# Fitting an antibody Fv to the shell protein EutL

The starting design is an antibody Fv modelled across the strands and adjoining loops of a circularly permuted BMC domain from EutL, a bacterial microcompartment shell protein of Clostridium perfringens.

Target: GFVSANEDDSICYYAQCVSRTGSYLSKTAGIREGEALAYLVAPPLEAMYALDAALKAADVEMCEFFAPPTETNFAGALLTGSQSACKAACDAFAEAVQSVASNPLGF

Starting design: VH: EVQLVQSGAEVKKPGSSVKVSCKASGGTSIVYSISWVRQAPGQGLEWMGGIIPLLEETNYAQKFQGRVTITADESTSTAYMELSSLRSEDTAVYYCARSKGPLFALLSSWGQGTLVTVSS VL: NFMLTQPHSVSESPGKTVTISCTRSSGSITKSNVYWYQQRPGSAPTTVIYRNNERPSGVPDRFSGSIDSSSNSASLTISGLKTEDEADYYCQSEDLSKMHSVFGGGTKLTVL

Structure prediction before any mutation:
Amino acid sequence: GFVSANEDDSICYYAQCVSRTGSYLSKTAGIREGEALAYLVAPPLEAMYALDAALKAADVEMCEFFAPPTETNFAGALLTGSQSACKAACDAFAEAVQSVASNPLGF
Amino acid sequence: EVQLVQSGAEVKKPGSSVKVSCKASGGTSIVYSISWVRQAPGQGLEWMGGIIPLLEETNYAQKFQGRVTITADESTSTAYMELSSLRSEDTAVYYCARSKGPLFALLSSWGQGTLVTVSS
Amino acid sequence: NFMLTQPHSVSESPGKTVTISCTRSSGSITKSNVYWYQQRPGSAPTTVIYRNNERPSGVPDRFSGSIDSSSNSASLTISGLKTEDEADYYCQSEDLSKMHSVFGGGTKLTVL
């Protein structure tokens, strides 16, 4: 489920690495069969910051951008790459959200 | 826009199971979720659970944990909800609803509902 | 999960304004978005407000939503009431940590 990035739970994120073997999603999203996914969601400002960190940290491609404003007021992306790349992207995203949540004025 | 068509009404005996289908057409997002929401006669809406098909991630309301199974077949754009060990209080209209974004919260499109009657 | 509490029923005359409240029992109402659904007898619900205060295409601007953090509640306000507004109204939010959806108990709106 969503993970709280701060003590009052005002900033939550979701970062899931998923291994996919099915061909139907590969066709629809342009994902090569057998590649992994990184499903990354956070509030808009945190998501934009953390998505940049994820893209820099791993050799992944963006399948879909959840551009703010979204109907759920969360933003993020669906990324694809190797399992290790998607894991790295998820880790980088989570660390970046937590960093911003811990130090909102300490850029 | 997304249209959701559900399977037809069912009459079931206590102790049995029911499986309701929900076929989606239209829409452009691959990150949707499908939720199942029921409504007993004269009562309010009750969320039972949902699935994010891309992730094969399911979440069930505690009340239904252990009795409900929600699945999706992405190749046919169809979600299923199976409720086991049926009781008379499970008599309700069962709706499927699809999110437009990456969460379960906004249920932007709803199926027509499926009446399940549990009687001896 | 938290609970969302709505009045059981509200009524008001055509042309007037009604406000339906939705109070969250634990945690802040601002932690997740609030959505509002209208349900007419015999029909599936339809969305009238999303993201606390946004209207889907086709929903009249006399429907509005708001959040009051001091009372930990959301509100649906319908101005210029019409007889066609007579319906049940539900608020909904999400318990993000569990990824559970939570509905309010519903409010029957009668337009007299």

Numbering runs sequentially along each chain. Binder residues are marked VH or VL, and unmarked residues belong to the target. All structures are predicted, and each mutation's effect is inferred from computation, not measured.

VH Ile30, VH Val31, VH Leu54 and VH Leu55 cover a largely hydrophobic surface that includes Leu37, Tyr39, Phe66 and Leu78. VH Leu103 and VL Leu96 meet two loop aromatics, Phe2 and Phe74. VH Lys100 forms a salt bridge with Glu71, and VL Arg51 hydrogen-bonds to the Thr70 backbone.

## Step 1: VH Ile30Arg, VH Val31Ala, VH Leu103Pro

Predicted affinity decreases, so the starting design stays. VH Arg30 adds hydrogen bonds to the Thr28 and Cys63 backbones, but VH Pro103 gives up Phe74 and only grazes Phe2, while VH Pro102 leaves Val41 and Phe66. The lost packing may outweigh the polar gains.

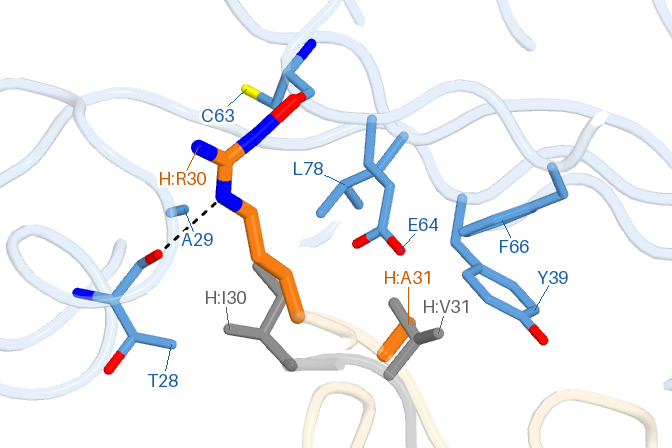
VH Ile30Arg and VH Val31Ala near Thr28, Cys63 and Phe66, with old side chains gray, new ones orange and target residues blue. Only one of the repeated predictions is pictured each time, with dashes for its possible hydrogen bonds; the text counts only contacts that most of the models share.

## Step 2: VH Gly101Pro, VL Lys31Leu, VL Leu96Tyr

This combination is expected to enhance affinity and becomes the running best. VH Pro101 rests against Phe66, where glycine had no stable contact, and its ring may stiffen the loop. VL Leu31 reaches Asp9, and VL Tyr96 keeps leucine's partners, Phe2 and Phe74. No single mutation can be credited.

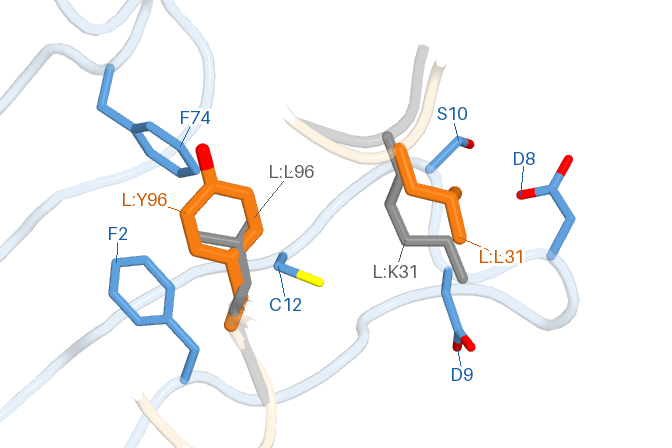
VL Leu96Tyr and VL Lys31Leu beside Phe2, Asp9 and Phe74.

## Step 3: VH Glu57Thr, VH Leu103Pro, VH Leu106His

Predicted binding is about the same, and the running best stands. VH Thr57 loses glutamate's hydrogen bond to Tyr14, while VH Pro103 retains Phe2. VH His106 replaces packing against Glu71 with a hydrogen bond, but the VH Lys100 salt bridge disappears. Gains and losses may cancel.

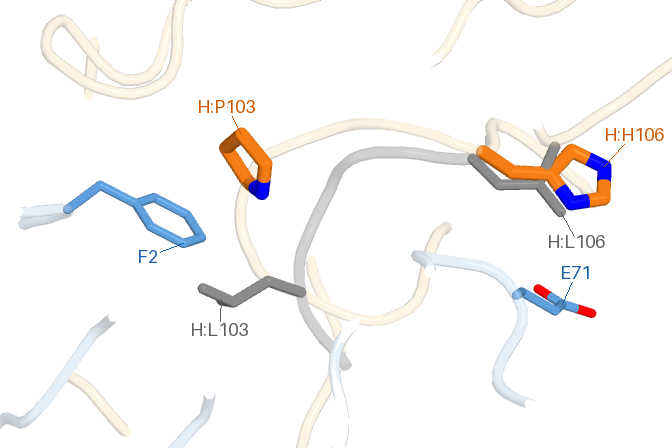
VH Leu103Pro and VH Leu106His near Phe2 and Glu71, with the old binder superposed on the new pose.

## Step 4: VH Ile30Asn, VL Leu31Tyr, VL Tyr96Met

The variant ranks slightly worse and is set aside. VH Asn30 exchanges contact with Leu78 for hydrogen bonds to Glu64, possibly a poor trade beside a hydrophobic patch. VL Tyr31 engages Asp8 in place of Asp9, and VL Met96 still meets Phe2 and Phe74.

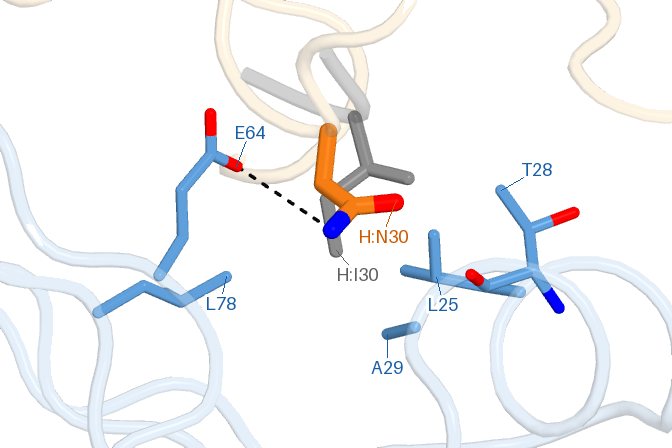
VH Ile30Asn among Ala29, Glu64 and Leu78.

## Step 5: VH Val31Ala, VH Leu103Pro, VL Asn33Asp

Predicted affinity increases, and all three mutations carry forward. VH Ala31 sheds Tyr39 and Leu78 but keeps Phe66, and both its backbone and that of VH Ile30 now hydrogen-bond to Glu64. The smaller side chain may let the loop settle closer. VH Pro103 stays on Phe2, while VL Asp33 loses a bond to the Thr72 backbone. Both VH mutations also appear in the lower-ranking step 1, so context seems to matter.

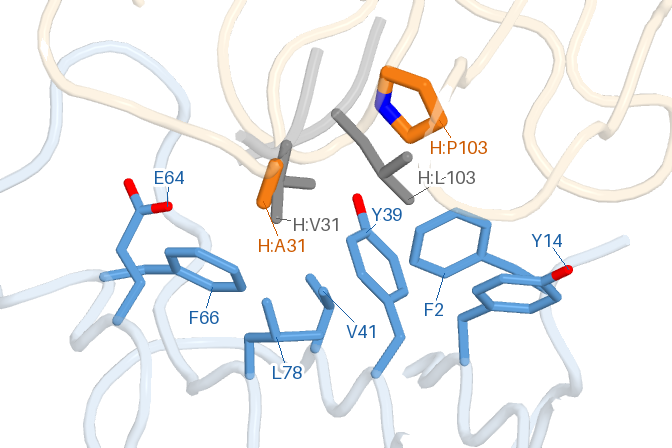
VH Val31Ala and VH Leu103Pro with Phe2, Glu64 and Phe66.

## Step 6: VH Ser29Asn, VH Pro102Trp, VL Asp33Lys

Predicted binding is far weaker, and nothing is kept. VH Trp102 lies against Tyr39, Val41 and Phe66, abandoning proline's partners Phe2, Thr72 and Phe74. VH Asn29 still bonds to Glu64 and VL Lys33 reaches Asn73, but both backbone bonds to Glu64 vanish. The bulky indole may disturb the seating of neighboring loops.

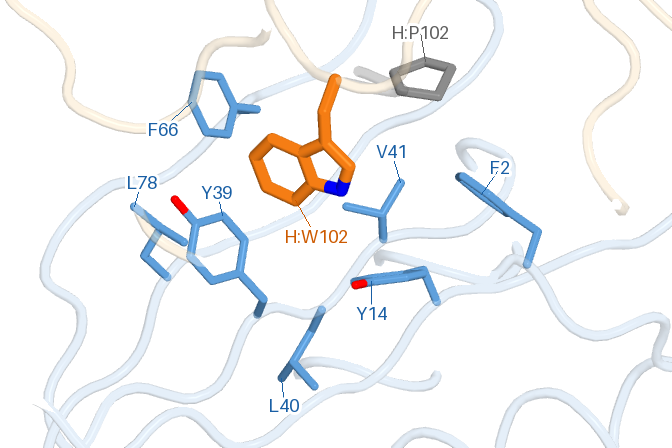
VH Pro102Trp with Phe2, Tyr39, Val41 and Phe66.

## Step 7: VH Pro102Ile, VL Tyr35Thr, VL Arg51Thr

These mutations are expected to reduce affinity and are dropped. VH Ile102 preserves proline's contacts and adds Val41, while VL Thr35 loses only marginal ones. VL Thr51 bonds to the Glu71 backbone but lacks arginine's reach across Thr70 to Asn73. That loss, along with lost backbone bonds to Glu64 and Thr72, plausibly contributes.

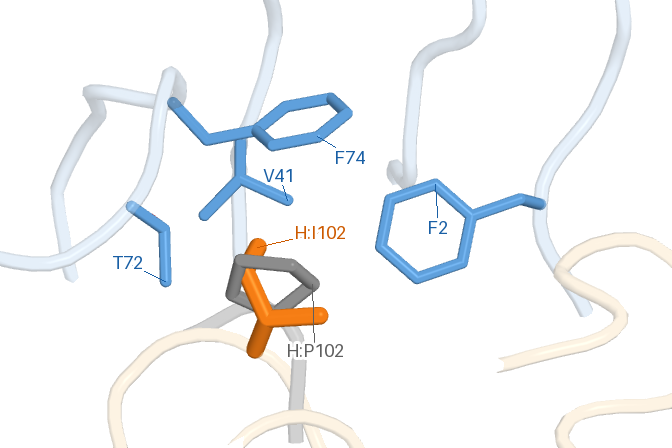
VH Pro102Ile among Phe2, Val41, Thr72 and Phe74.

## Step 8: VH Glu56Asp, VH Pro102Glu, VH Leu106Tyr

The design ranks worse than the running best, which remains. VH Glu102 hydrogen-bonds to Thr72 but leaves Phe2, and a carboxylate beside Phe74 may be costly to desolvate. VH Tyr106 lies against Glu71 as leucine does, and neither acid at VH 56 holds a contact here.

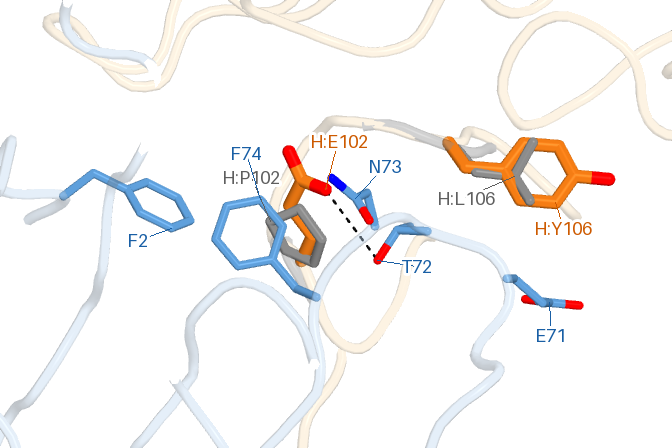
VH Pro102Glu and VH Leu106Tyr near Glu71, Thr72 and Phe74.

## Step 9: VH Glu57Val, VH Pro101Trp, VL Ser97Val

This set is predicted to diminish binding and is discarded. VH Trp101 extends proline's contacts to Phe74, Ala75 and Gly76, yet both backbone bonds to Glu64 break. VH Val57 cannot hydrogen-bond to Tyr14, and VL Val97 remains as peripheral as serine. Broader packing apparently fails to repay the losses.

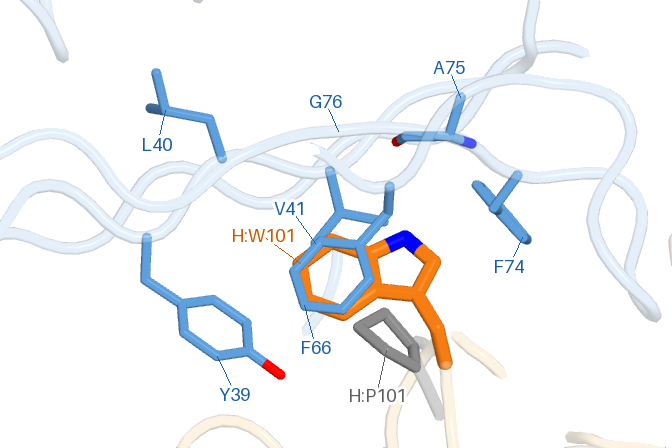
VH Pro101Trp beside Tyr39, Val41, Phe66 and Phe74.

## Step 10: VH Pro103Leu, VL Tyr96Leu, VL Ser97Leu

Predicted affinity hardly moves, leaving the running best in place. VL Leu96 keeps Phe74 but loses Phe2 and Cys12, and the backbone bonds to Glu64 go too. In possible compensation, VH Leu103 adds Phe74, and VL Leu97 covers Phe2, Val3 and Ser4, where serine scarcely engages the target.

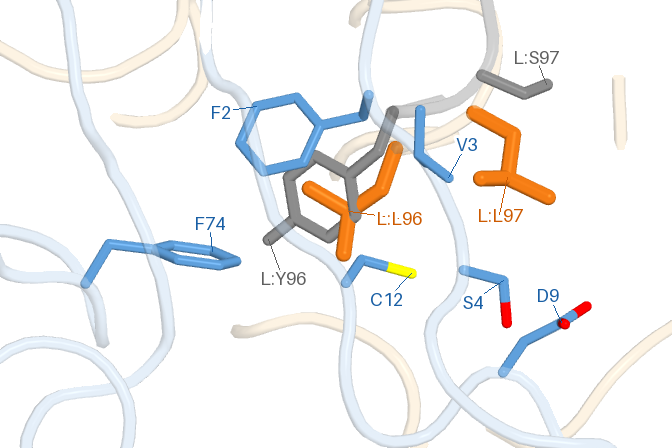
VL Tyr96Leu and VL Ser97Leu with Phe2, Val3, Ser4 and Phe74.

## Step 11: VH Pro101Gly, VH Leu106Gly, VL Tyr96Leu

Predicted affinity decreases sharply, and the mutations are rejected. VH Gly101 forfeits proline's packing on Tyr39, Val41 and Phe66 and its backbone bond to Thr72. VH Gly106 releases Glu71, and VL Leu96 meets Ser10 instead of the aromatic pair. Two glycines probably loosen the VH loop as well as removing contact surface.

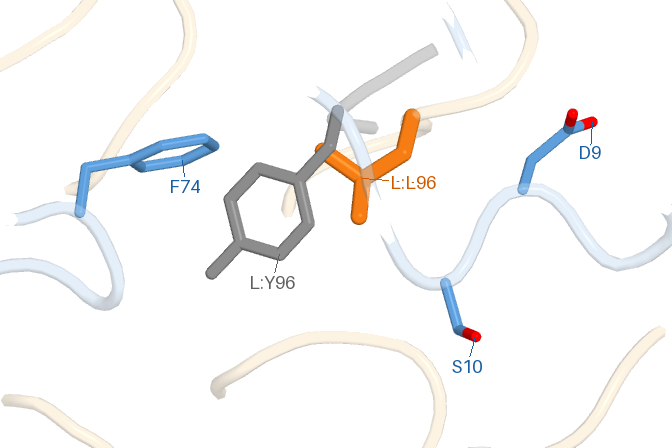
VL Tyr96Leu near Ser10 and Phe74, with the old binder superposed on the new pose.

## Step 12: VH Ile30Arg, VH Leu106His, VL Ser97Leu

The variant ranks about level and is not adopted. The pose shifts: VH Arg30 leaves Ala29, Glu64 and Leu78, and VH His106 loses Glu71. VL Leu97 gains Val3, Ser4 and Cys12, although the contacts do not clearly explain why the losses are tolerated.

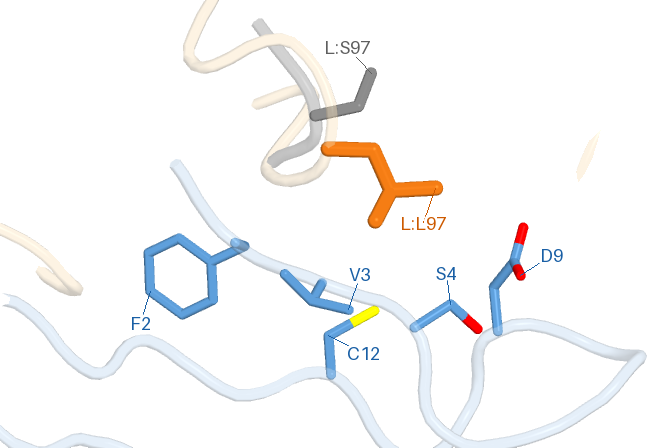
VL Ser97Leu beside Val3, Ser4 and Cys12.

## Step 13: VH Leu54Val, VH Glu57Thr, VL Ser97Leu

Together these are predicted to boost binding, giving a new running best. VL Leu97 now spans Val3, Ser4, Asp9 and Cys12. VH Val54 keeps its backbone bond to Arg20 but withdraws from Leu25, Leu37 and Leu78, and VH Thr57 gives up the Tyr14 hydrogen bond. Framework VH Glu74 gains a salt bridge with Arg20. Since VL Leu97 also occurs in two neutral steps, any benefit seems to depend on the accompanying mutations.

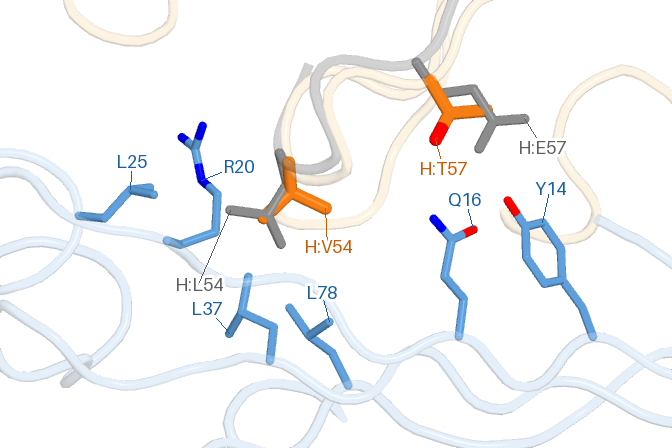
VH Leu54Val and VH Glu57Thr with Tyr14, Arg20, Leu25 and Leu37.

## Step 14: VH Val54Ile, VH Leu106His, VL Leu97Pro

Predicted binding is much weaker, so the running best holds. VL Pro97 touches Phe2 and Cys12 but loses Val3, Ser4 and Asp9, and VH His106 only brushes Glu71. VH Ile54 reaches Leu25 and Leu37, yet VH residues 29 to 31 all lose their bonds to Glu64. Disruption at separate sites may explain the large drop.

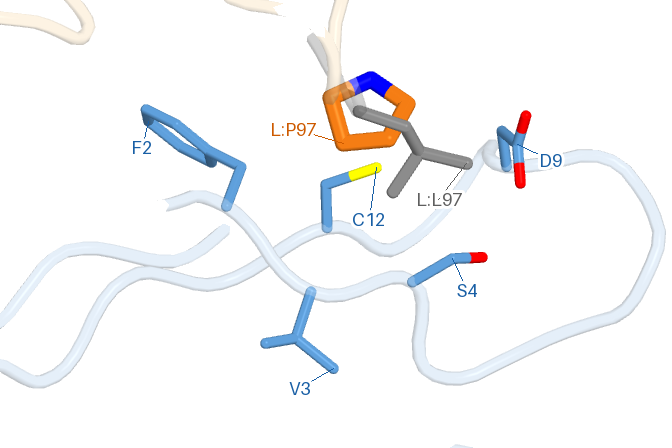
VL Leu97Pro among Phe2, Val3, Ser4 and Cys12.

## Step 15: VL Leu31Asn, VL Tyr35Lys, VL Arg51Ser

This variant ranks far worse and is abandoned. VL Ser51 replaces arginine's broad contact with a bond to the Glu71 backbone. VL Asn31 trades Ser10 for the Asp8 and Asp9 backbones, VL Lys35 finds no stable partner, and the Fv shifts. As in step 7, VL 35 and VL 51 change together, so arginine's role as an anchor remains an inference.

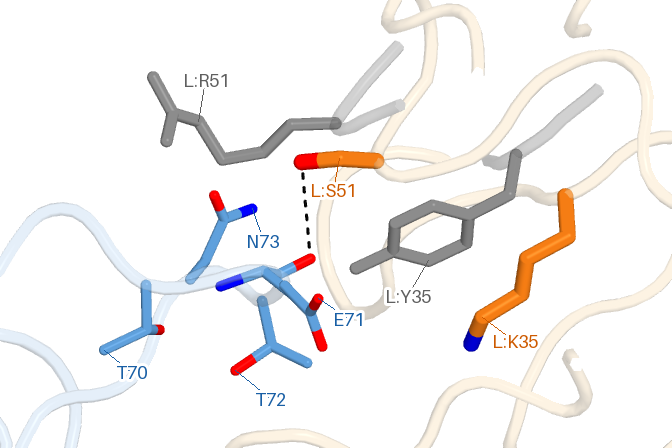
VL Arg51Ser and VL Tyr35Lys beside Thr70, Glu71, Thr72 and Asn73.

## Step 16: VH Ile30Arg, VH Lys100His, VH Leu106His

Expected affinity is essentially unchanged, and the running best is retained. VH Arg30 exchanges Leu78 for bonds to the Thr28, Ala29 and Cys63 backbones. VH His100, replacing a loosely engaged lysine, reaches Glu64 and Phe66, while VH His106 keeps Glu71. Loss of the VH Ala31 bond to Glu64 and the VH Glu56 salt bridge to Arg20 may offset these gains.

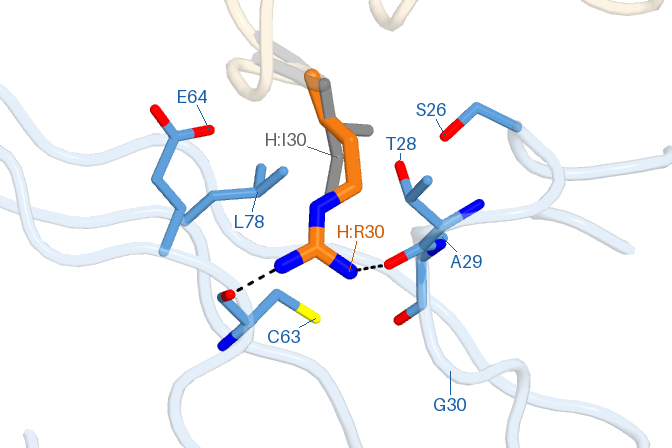
VH Ile30Arg with Thr28, Ala29, Cys63 and Leu78.

## Step 17: VH Ile30Arg, VH Ala105Ser, VH Leu106His

Predicted affinity decreases, and none of these is kept. VH Arg30 again trades Leu78 for bonds to the target backbone, VH His106 hydrogen-bonds to Glu71, and VH Ser105, like alanine, only skims Thr72. VH Glu74 loses its salt bridge to Arg20, but the contacts give no clear cause for the difference from step 16.

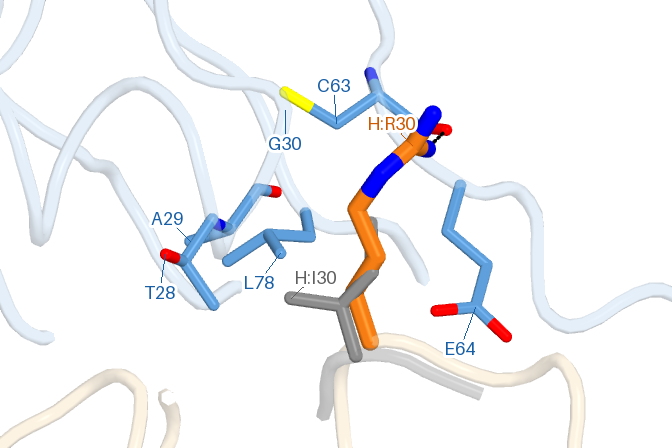
VH Ile30Arg near Ala29, Gly30 and Cys63.

## What the target wants

The best design overall comes from step 13, retains the mutations of steps 2 and 5, and ranks far better than the start, with a confidently predicted interface.

Final design: VH: EVQLVQSGAEVKKPGSSVKVSCKASGGTSIAYSISWVRQAPGQGLEWMGGIIPVLETTNYAQKFQGRVTITADESTSTAYMELSSLRSEDTAVYYCARSKPPPFALLSSWGQGTLVTVSS VL: NFMLTQPHSVSESPGKTVTISCTRSSGSITLSDVYWYQQRPGSAPTTVIYRNNERPSGVPDRFSGSIDSSSNSASLTISGLKTEDEADYYCQSEDYLKMHSVFGGGTKLTVL

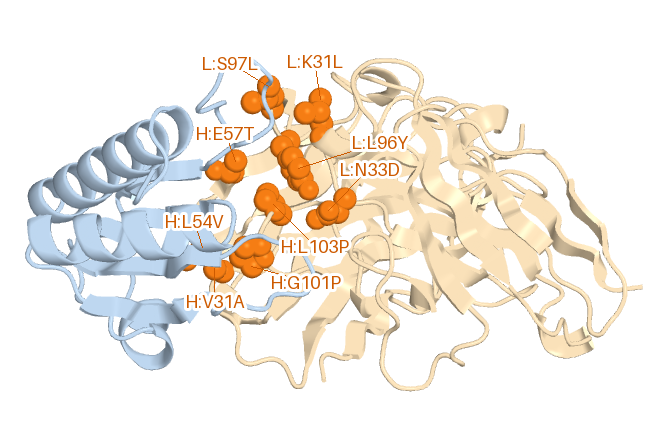
The final complex, with the target pale blue, the binder pale orange and side chains that differ from the start as orange spheres.

The predictions favor compact, rigid, nonpolar residues over the target's aromatics: VH Pro101 on Tyr39 and Phe66, and VH Pro102 on Phe2 and Phe74. VH 103 accepts proline or leucine. Alongside, they favor an aromatic VL Tyr96, a hydrophobic VL Leu97 against the target's N-terminal segment, and the long VL Arg51 along Thr70 to Asn73.

Elsewhere, the favored arrangement pairs hydrophobic VH Ile30 with small VH Ala31, whose backbones join VH Ser29 in bonding to Glu64. VH Leu55 covers Val18 and Tyr39, while acidic VH Glu56 and VH Glu74 complement Arg20.

The predictions disfavor combinations with glycine or tryptophan at VH 101, larger or charged residues at VH 102, short side chains at VL 51, or proline at VL 97. Extra hydrogen bonds from VH Arg30 or VH His106 never accompany a net gain. Because every step changes several residues, these preferences describe combinations more securely than single positions.